Interviewer: The surface this minibinder covers is a patch of helices and loops on a bacterial protein with an alkyl hydroperoxide reductase subunit C/thiol-specific antioxidant domain.

The target sequence is: MRYWRVPSPITSLVLFAIAQLWGACGTTKAQAPTLRPASTSRLELTVSRLGGGTLALGALRKQVVVLTLFTTWSLRAQAETSRFNQIAARYAGKGVVVVGVALQRRGRALVKTYVDFVGLRFPVGIADPEDLRLVGALGLTKRVPRTLLYDQRGHLRQDHSAGQTDFPRLIEGIGKLLRSGAPPLVQRRSP

The 65-residue starting binder is: MTIEEVADILKREGAPDKVIKFLLSFGDDYTANIMENENGFLVYVFLKGADEPAVTIKLRYEERR

How do they meet?

Designer: Every structure and binding verdict here comes from computation, not experiment. The binder's third strand makes backbone hydrogen bonds to target Thr72 and Gln78, while its second helix rests on target Thr113, Tyr114 and Phe117. Each design changes the best binder so far, which we call the reference.

Interviewer: Could Glu13→Asp, Phe22→Tyr and Ile57→Lys weaken the interaction with the target?

Designer: Yes, they likely weaken it, and no reliable pose emerges. In the reference, binder Phe22 and Ile57 both touch target Phe117, while Glu13 has no steady contact. A charged lysine may suit that aromatic surface poorly, though it isn't tested alone.

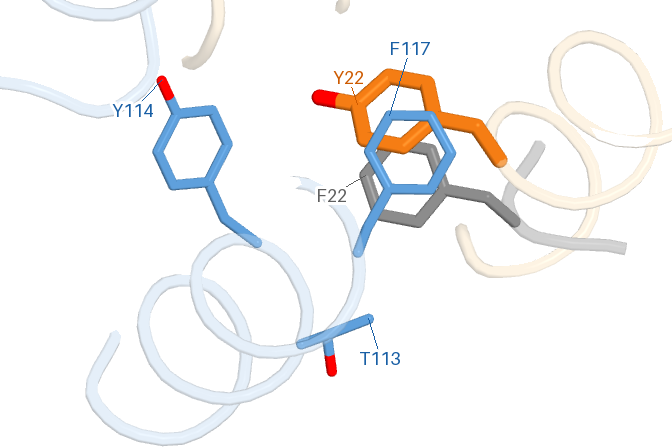
Phe22→Tyr is overlaid on the earlier pose, with the old side chain gray, the new one orange, and target Thr113, Tyr114 and Phe117 blue. Each close-up shows one of several predicted models, with close polar atoms joined by dashes; a bond that most other predictions lack is treated as absent in the text.

Interviewer: Tell me plainly whether Glu36→Gln, Glu52→Arg and Tyr61→Phe help or harm binding.

Designer: Neither, really, by prediction, so the reference stays. The loop arginine lies against target Trp73, which glutamate only grazes, and the other two positions make no steady contact. As the pose shifts, binder Ile57 gains target Tyr114, but binder Thr56 loses its hydrogen bond to Trp73. These effects may cancel.

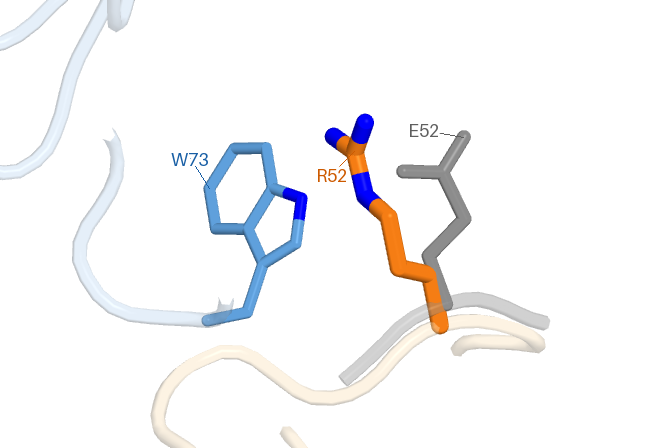
Glu52→Arg is shown beside target Trp73.

Interviewer: Is this binder improved by Phe22→Tyr alone?

Designer: It appears so, with a large predicted gain, and this becomes the reference. Either ring on the second helix meets target Thr113, Tyr114 and Phe117, though the pose shifts. Tyrosine's hydroxyl may suit the patch's polar edge, but the contacts don't explain the gain.

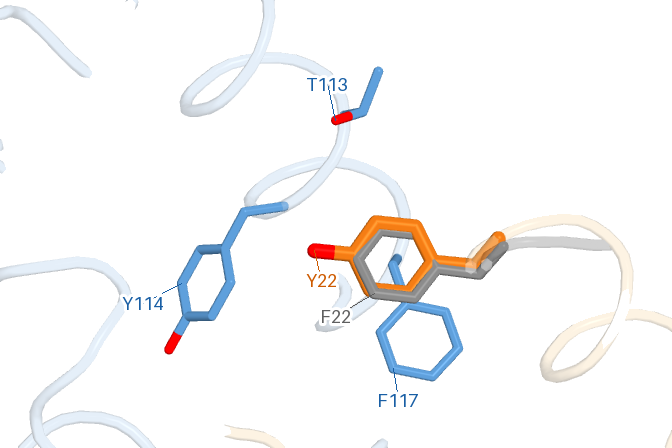
Phe22→Tyr is shown with target Thr113, Tyr114 and Phe117.

Interviewer: Could Lys18→Glu, Tyr22→Phe and Glu36→Met weaken the interaction?

Designer: Yes, they likely weaken it greatly, leaving the binder's placement uncertain. In the reference, binder Lys18 touches target Val6 and Phe117 and hydrogen-bonds to the latter's backbone, while binder Glu36 forms a salt bridge with target Arg2. Altering both charges may compound the cost of giving up tyrosine.

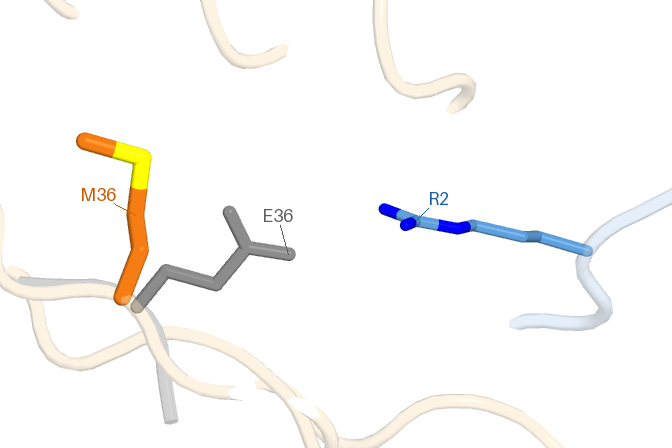
Glu36→Met is overlaid on the earlier pose near target Arg2.

Interviewer: Tell me plainly whether Ala54→Met, Lys58→Tyr and Arg64→Ala help or harm.

Designer: They harm predicted binding badly, and no convincing pose remains. Binder Ala54 and Lys58 hydrogen-bond through their backbones to target Thr72 and Gln78 respectively, while Arg64 has no steady partner. The new side chains might disturb how the strand sits, but the cause is unresolved.

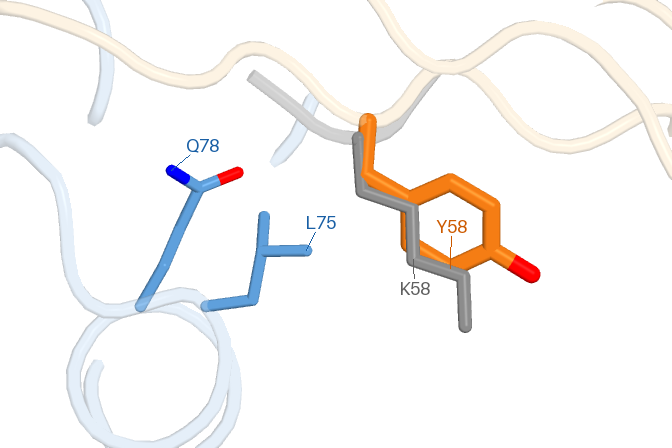
Lys58→Tyr is overlaid on the earlier pose near target Leu75 and Gln78.

Interviewer: Is the binder improved by Lys18→Leu, Ala54→Gly and Arg64→Phe?

Designer: It appears not; predicted binding worsens sharply, with no dependable pose. Leucine's side chain cannot replace lysine's hydrogen bond to target Phe117, and glycine may loosen the strand beside target Thr72. Either could contribute.

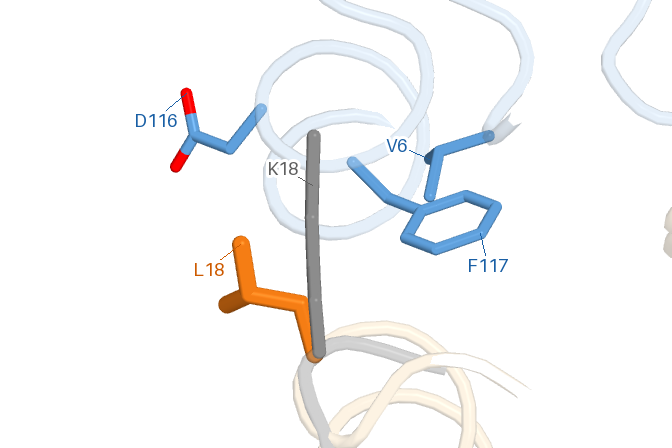
Lys18→Leu is overlaid on the earlier pose near target Val6, Asp116 and Phe117.

Interviewer: Could Ala15→Lys, Ala54→Pro and Thr56→Ile weaken the interaction?

Designer: Yes, a severe weakening is expected, and the binder finds no clear seat. In the reference, its Ala15 touches target Trp4, and its Thr56 hydrogen-bonds to target Thr72, Trp73 and Gln78. Proline lacks a backbone amide hydrogen and could disrupt the strand's pairing with Thr72, though all three changes are suspects.

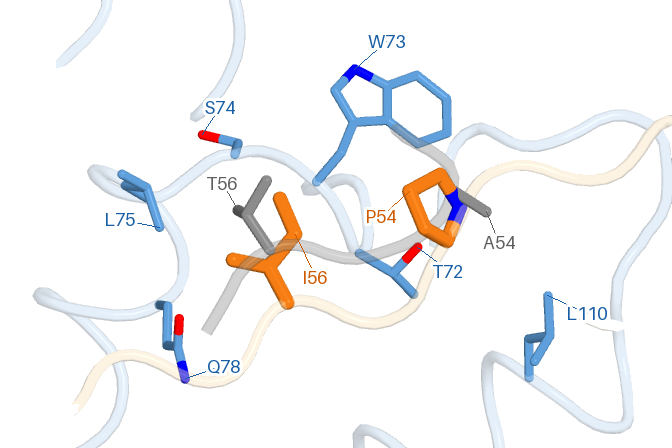
Thr56→Ile and Ala54→Pro are shown with target Thr72, Trp73, Leu75 and Gln78.

Interviewer: Tell me plainly whether Glu63→Gln helps or harms.

Designer: Neither, really; predicted binding is similar, and the change isn't kept. Neither side chain steadily touches the target from the binder's tail, so that charge probably matters little.

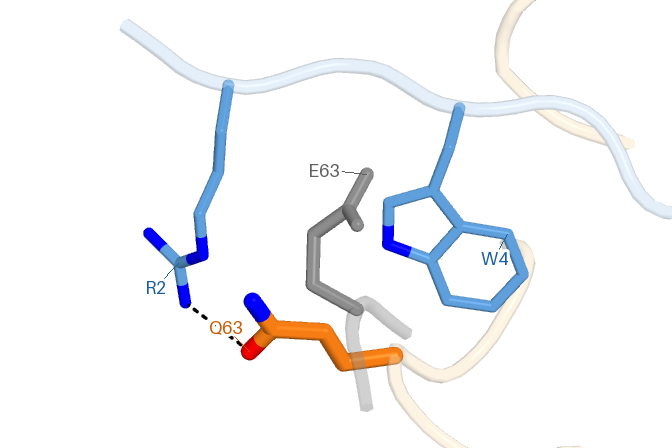
Glu63→Gln is shown near target Arg2 and Trp4, with the old binder overlaid on the new pose.

Interviewer: Is the binder improved by Ala54→Glu, Thr56→Ser and Lys58→Met?

Designer: It appears so; computed binding improves, and all three enter the reference. The strand keeps its hydrogen bonds, with serine preserving threonine's hydroxyl, and Glu54 adds a salt bridge to target Arg106. The pose shifts, bringing binder Leu42 and Tyr44 onto target Leu75 while binder Tyr30 leaves target Leu110. Charge pairing and extra nonpolar contact may both help, but no single change earns the credit.

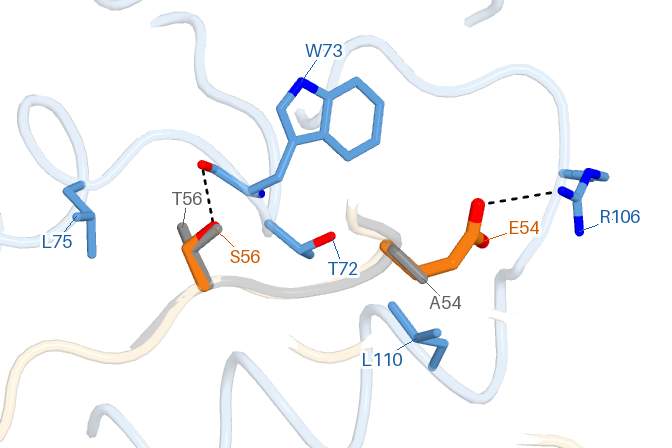
Thr56→Ser and Ala54→Glu are shown in the new pose with target Thr72, Trp73, Leu75 and Arg106.

Interviewer: Could Thr31→Val, Met35→Arg and Tyr44→Phe weaken the interaction?

Designer: Unlikely; they are predicted to strengthen it, and this becomes the reference. Binder positions 31 and 35, on the first strand, have no steady target contact before or after. Phe44, on the second, still meets target Leu75, and a shift returns binder Tyr30 to target Leu110. A less polar ring may suit leucine, although its effect isn't isolated.

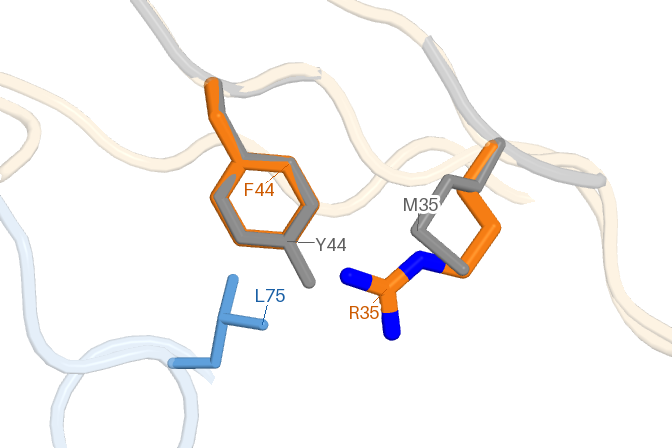
Tyr44→Phe and Met35→Arg are shown in the new pose with target Leu75.

Interviewer: Tell me plainly whether Ala15→Gly helps or harms.

Designer: It harms modelled binding greatly, and the pose becomes unreliable. This binder loop alanine sits against target Trp4. Removing its methyl group probably costs both that contact and some loop rigidity.

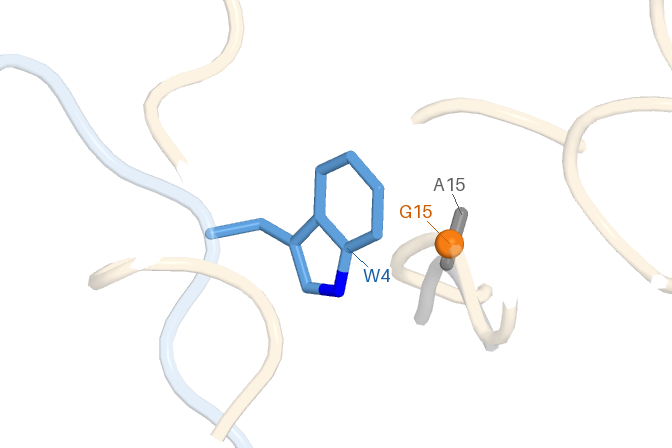
Ala15→Gly is overlaid on the earlier pose beside target Trp4.

Interviewer: Is the binder improved by Glu13→Lys, Leu42→Ala and Val55→Ala?

Designer: It appears not; predicted binding is far worse, without a settled pose. Binder Leu42 and Val55 cover target Leu75 and Leu110 respectively, so alanines may leave gaps. Binder Glu13 only brushes target Trp4, but reversing its charge could also matter.

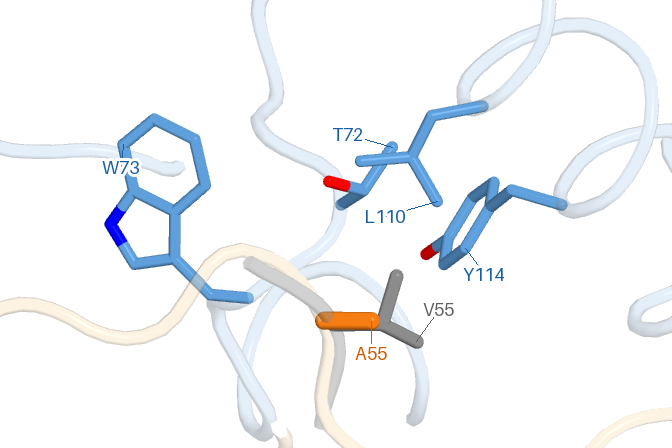
Val55→Ala is shown with target Thr72, Trp73, Leu110 and Tyr114.

Interviewer: Could Gly14→Phe, Lys18→Tyr and Val55→Ile weaken the interaction?

Designer: Yes, the predicted loss is large, and no trustworthy arrangement emerges. Binder Gly14 makes a backbone hydrogen bond to target Trp4, perhaps using a loop shape that phenylalanine resists. The other changes could upset the hydrogen bond to target Phe117 or crowd target Leu110.

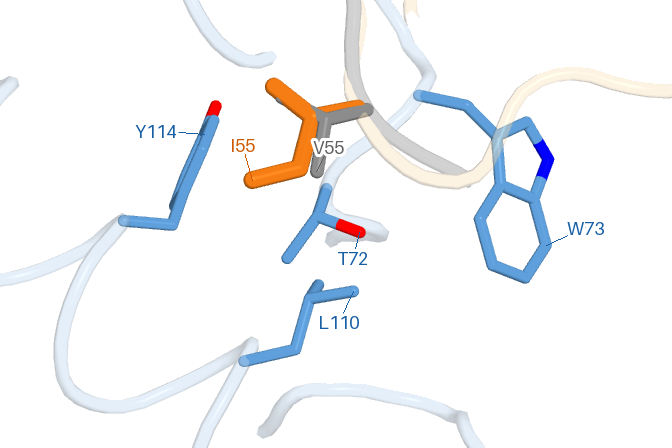
Val55→Ile is overlaid on the earlier pose near target Thr72, Trp73, Leu110 and Tyr114.

Interviewer: Tell me plainly whether Tyr22→Gly helps or harms.

Designer: It harms predicted binding severely, and the binder cannot be placed with confidence. Glycine removes the ring covering target Thr113, Tyr114 and Phe117, and may also destabilize the binder's helix.

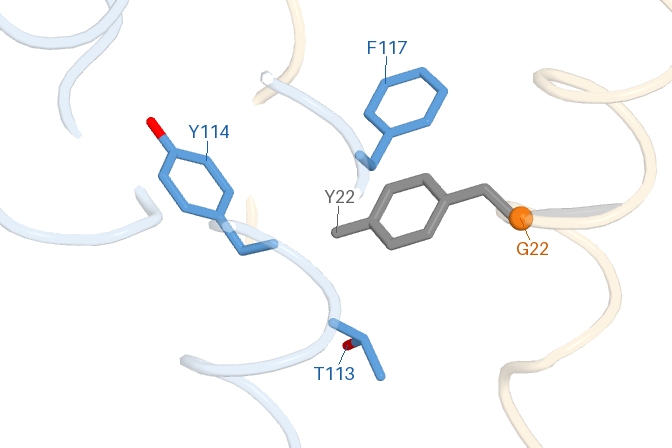
Tyr22→Gly is overlaid on the earlier pose beside target Thr113, Tyr114 and Phe117.

Interviewer: Is the binder improved by Pro16→Thr, Phe41→Asp and Ser56→Ala?

Designer: It appears not; computed binding falls steeply, leaving the pose in doubt. Binder Pro16 and Phe41 both rest against target Trp4, where aspartate is probably a poor substitute for a ring. Alanine also removes the hydroxyl that bonds to target Trp73's backbone.

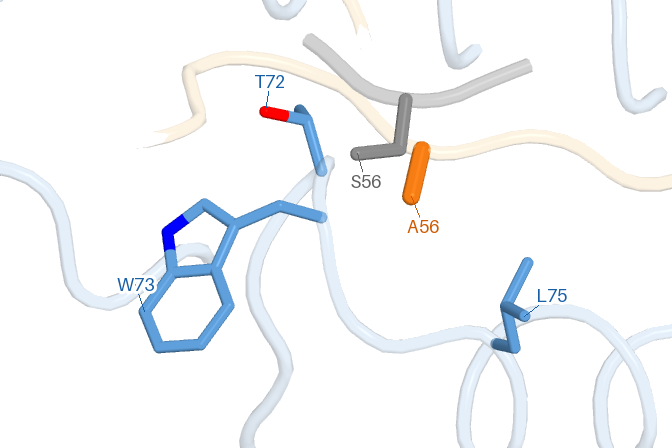
Ser56→Ala is shown with target Thr72, Trp73 and Leu75.

Interviewer: Could Leu10→Phe, Pro53→Gln and Ser56→Thr weaken the interaction?

Designer: Yes, much weaker binding is expected, with no clear pose. Binder Leu10 and Pro53 only skim target Trp4 and Trp73 respectively, and in earlier designs Thr56 makes the same contacts as serine. The contacts don't explain this loss; the binder's own shape may be disturbed.

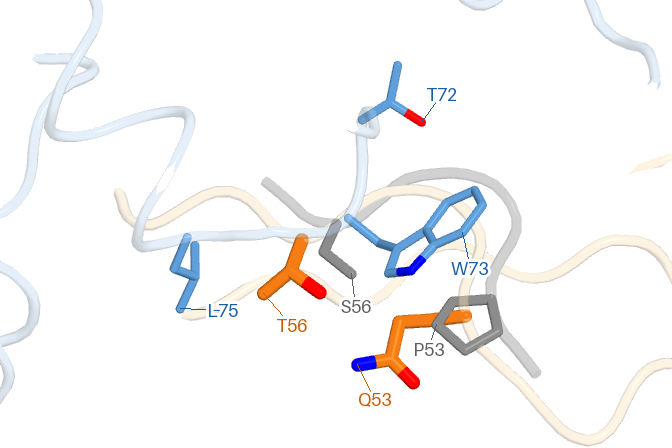
Ser56→Thr and Pro53→Gln are shown with target Thr72, Trp73 and Leu75.

Interviewer: Tell me plainly whether Arg60→Ala helps or harms.

Designer: It harms predicted binding. Binder Arg60 lies against target Arg5, a contact alanine loses. The pose shifts, and binder Ser56 loses its backbone hydrogen bond to target Gln78. Despite the like charges, the long side chain may help position the strand.

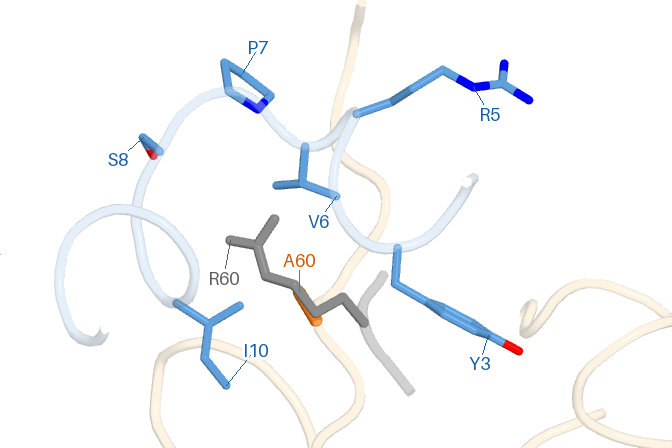
Arg60→Ala is shown with target Tyr3, Arg5, Val6 and their neighbours.

Interviewer: Is the binder improved by Phe41→Gln, Glu54→Gln and Glu62→Trp?

Designer: It appears not; modelled binding is far worse, with no secure placement. Binder Glu62 forms a salt bridge with target Arg2 and pairs backbones with target Tyr3. Tryptophan cannot keep that bridge, and Gln41 may cover target Trp4 less well. Binder Glu54 holds only its backbone bond to target Thr72 in this reference, so its role is less clear.

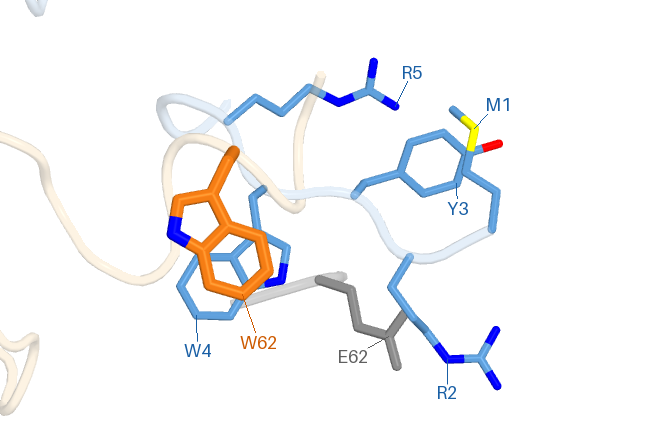
Glu62→Trp is overlaid on the earlier pose near target Arg2, Tyr3 and Trp4.

Interviewer: Which design is best overall?

Designer: The one carrying Phe22→Tyr, Thr31→Val, Met35→Arg, Tyr44→Phe, Ala54→Glu, Thr56→Ser and Lys58→Met. It is predicted to bind far better than the start, with a confidently modelled interface.

Its sequence is: MTIEEVADILKREGAPDKVIKYLLSFGDDYVANIRENENGFLVFVFLKGADEPEVSIMLRYEERR

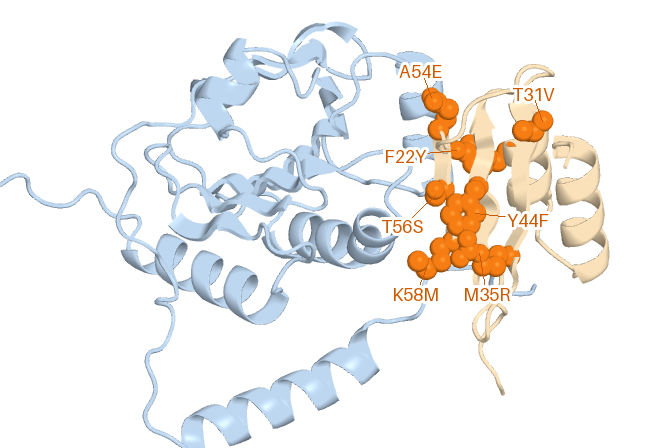
The final complex shows the target in pale blue and the binder in pale orange, with side chains that differ from the start as orange spheres.

Interviewer: What does this target want from a binder?

Designer: The predictions favor tyrosine at binder position 22 against target Thr113, Tyr114 and Phe117, alanine at 15 against target Trp4, and arginine at 60 against target Arg5. Single changes support each of these.

Less directly, they favor a third strand that hydrogen-bonds to target Thr72, Trp73 and Gln78, with a small hydroxyl side chain at 56 flanked by Glu54 and Met58. They also favor nonpolar binder residues at 42 and 44 for target Leu75, 55 for Leu110, 57 for Phe117, and 16 and 41 for Trp4. Binder Lys18 and Glu62 supply polar links to the target's Phe117 backbone and Arg2.

They discourage glycine at 15 or 22 and, judging from combined changes, proline or glycine in the pairing strand, and shrinking or charging the nonpolar contacts.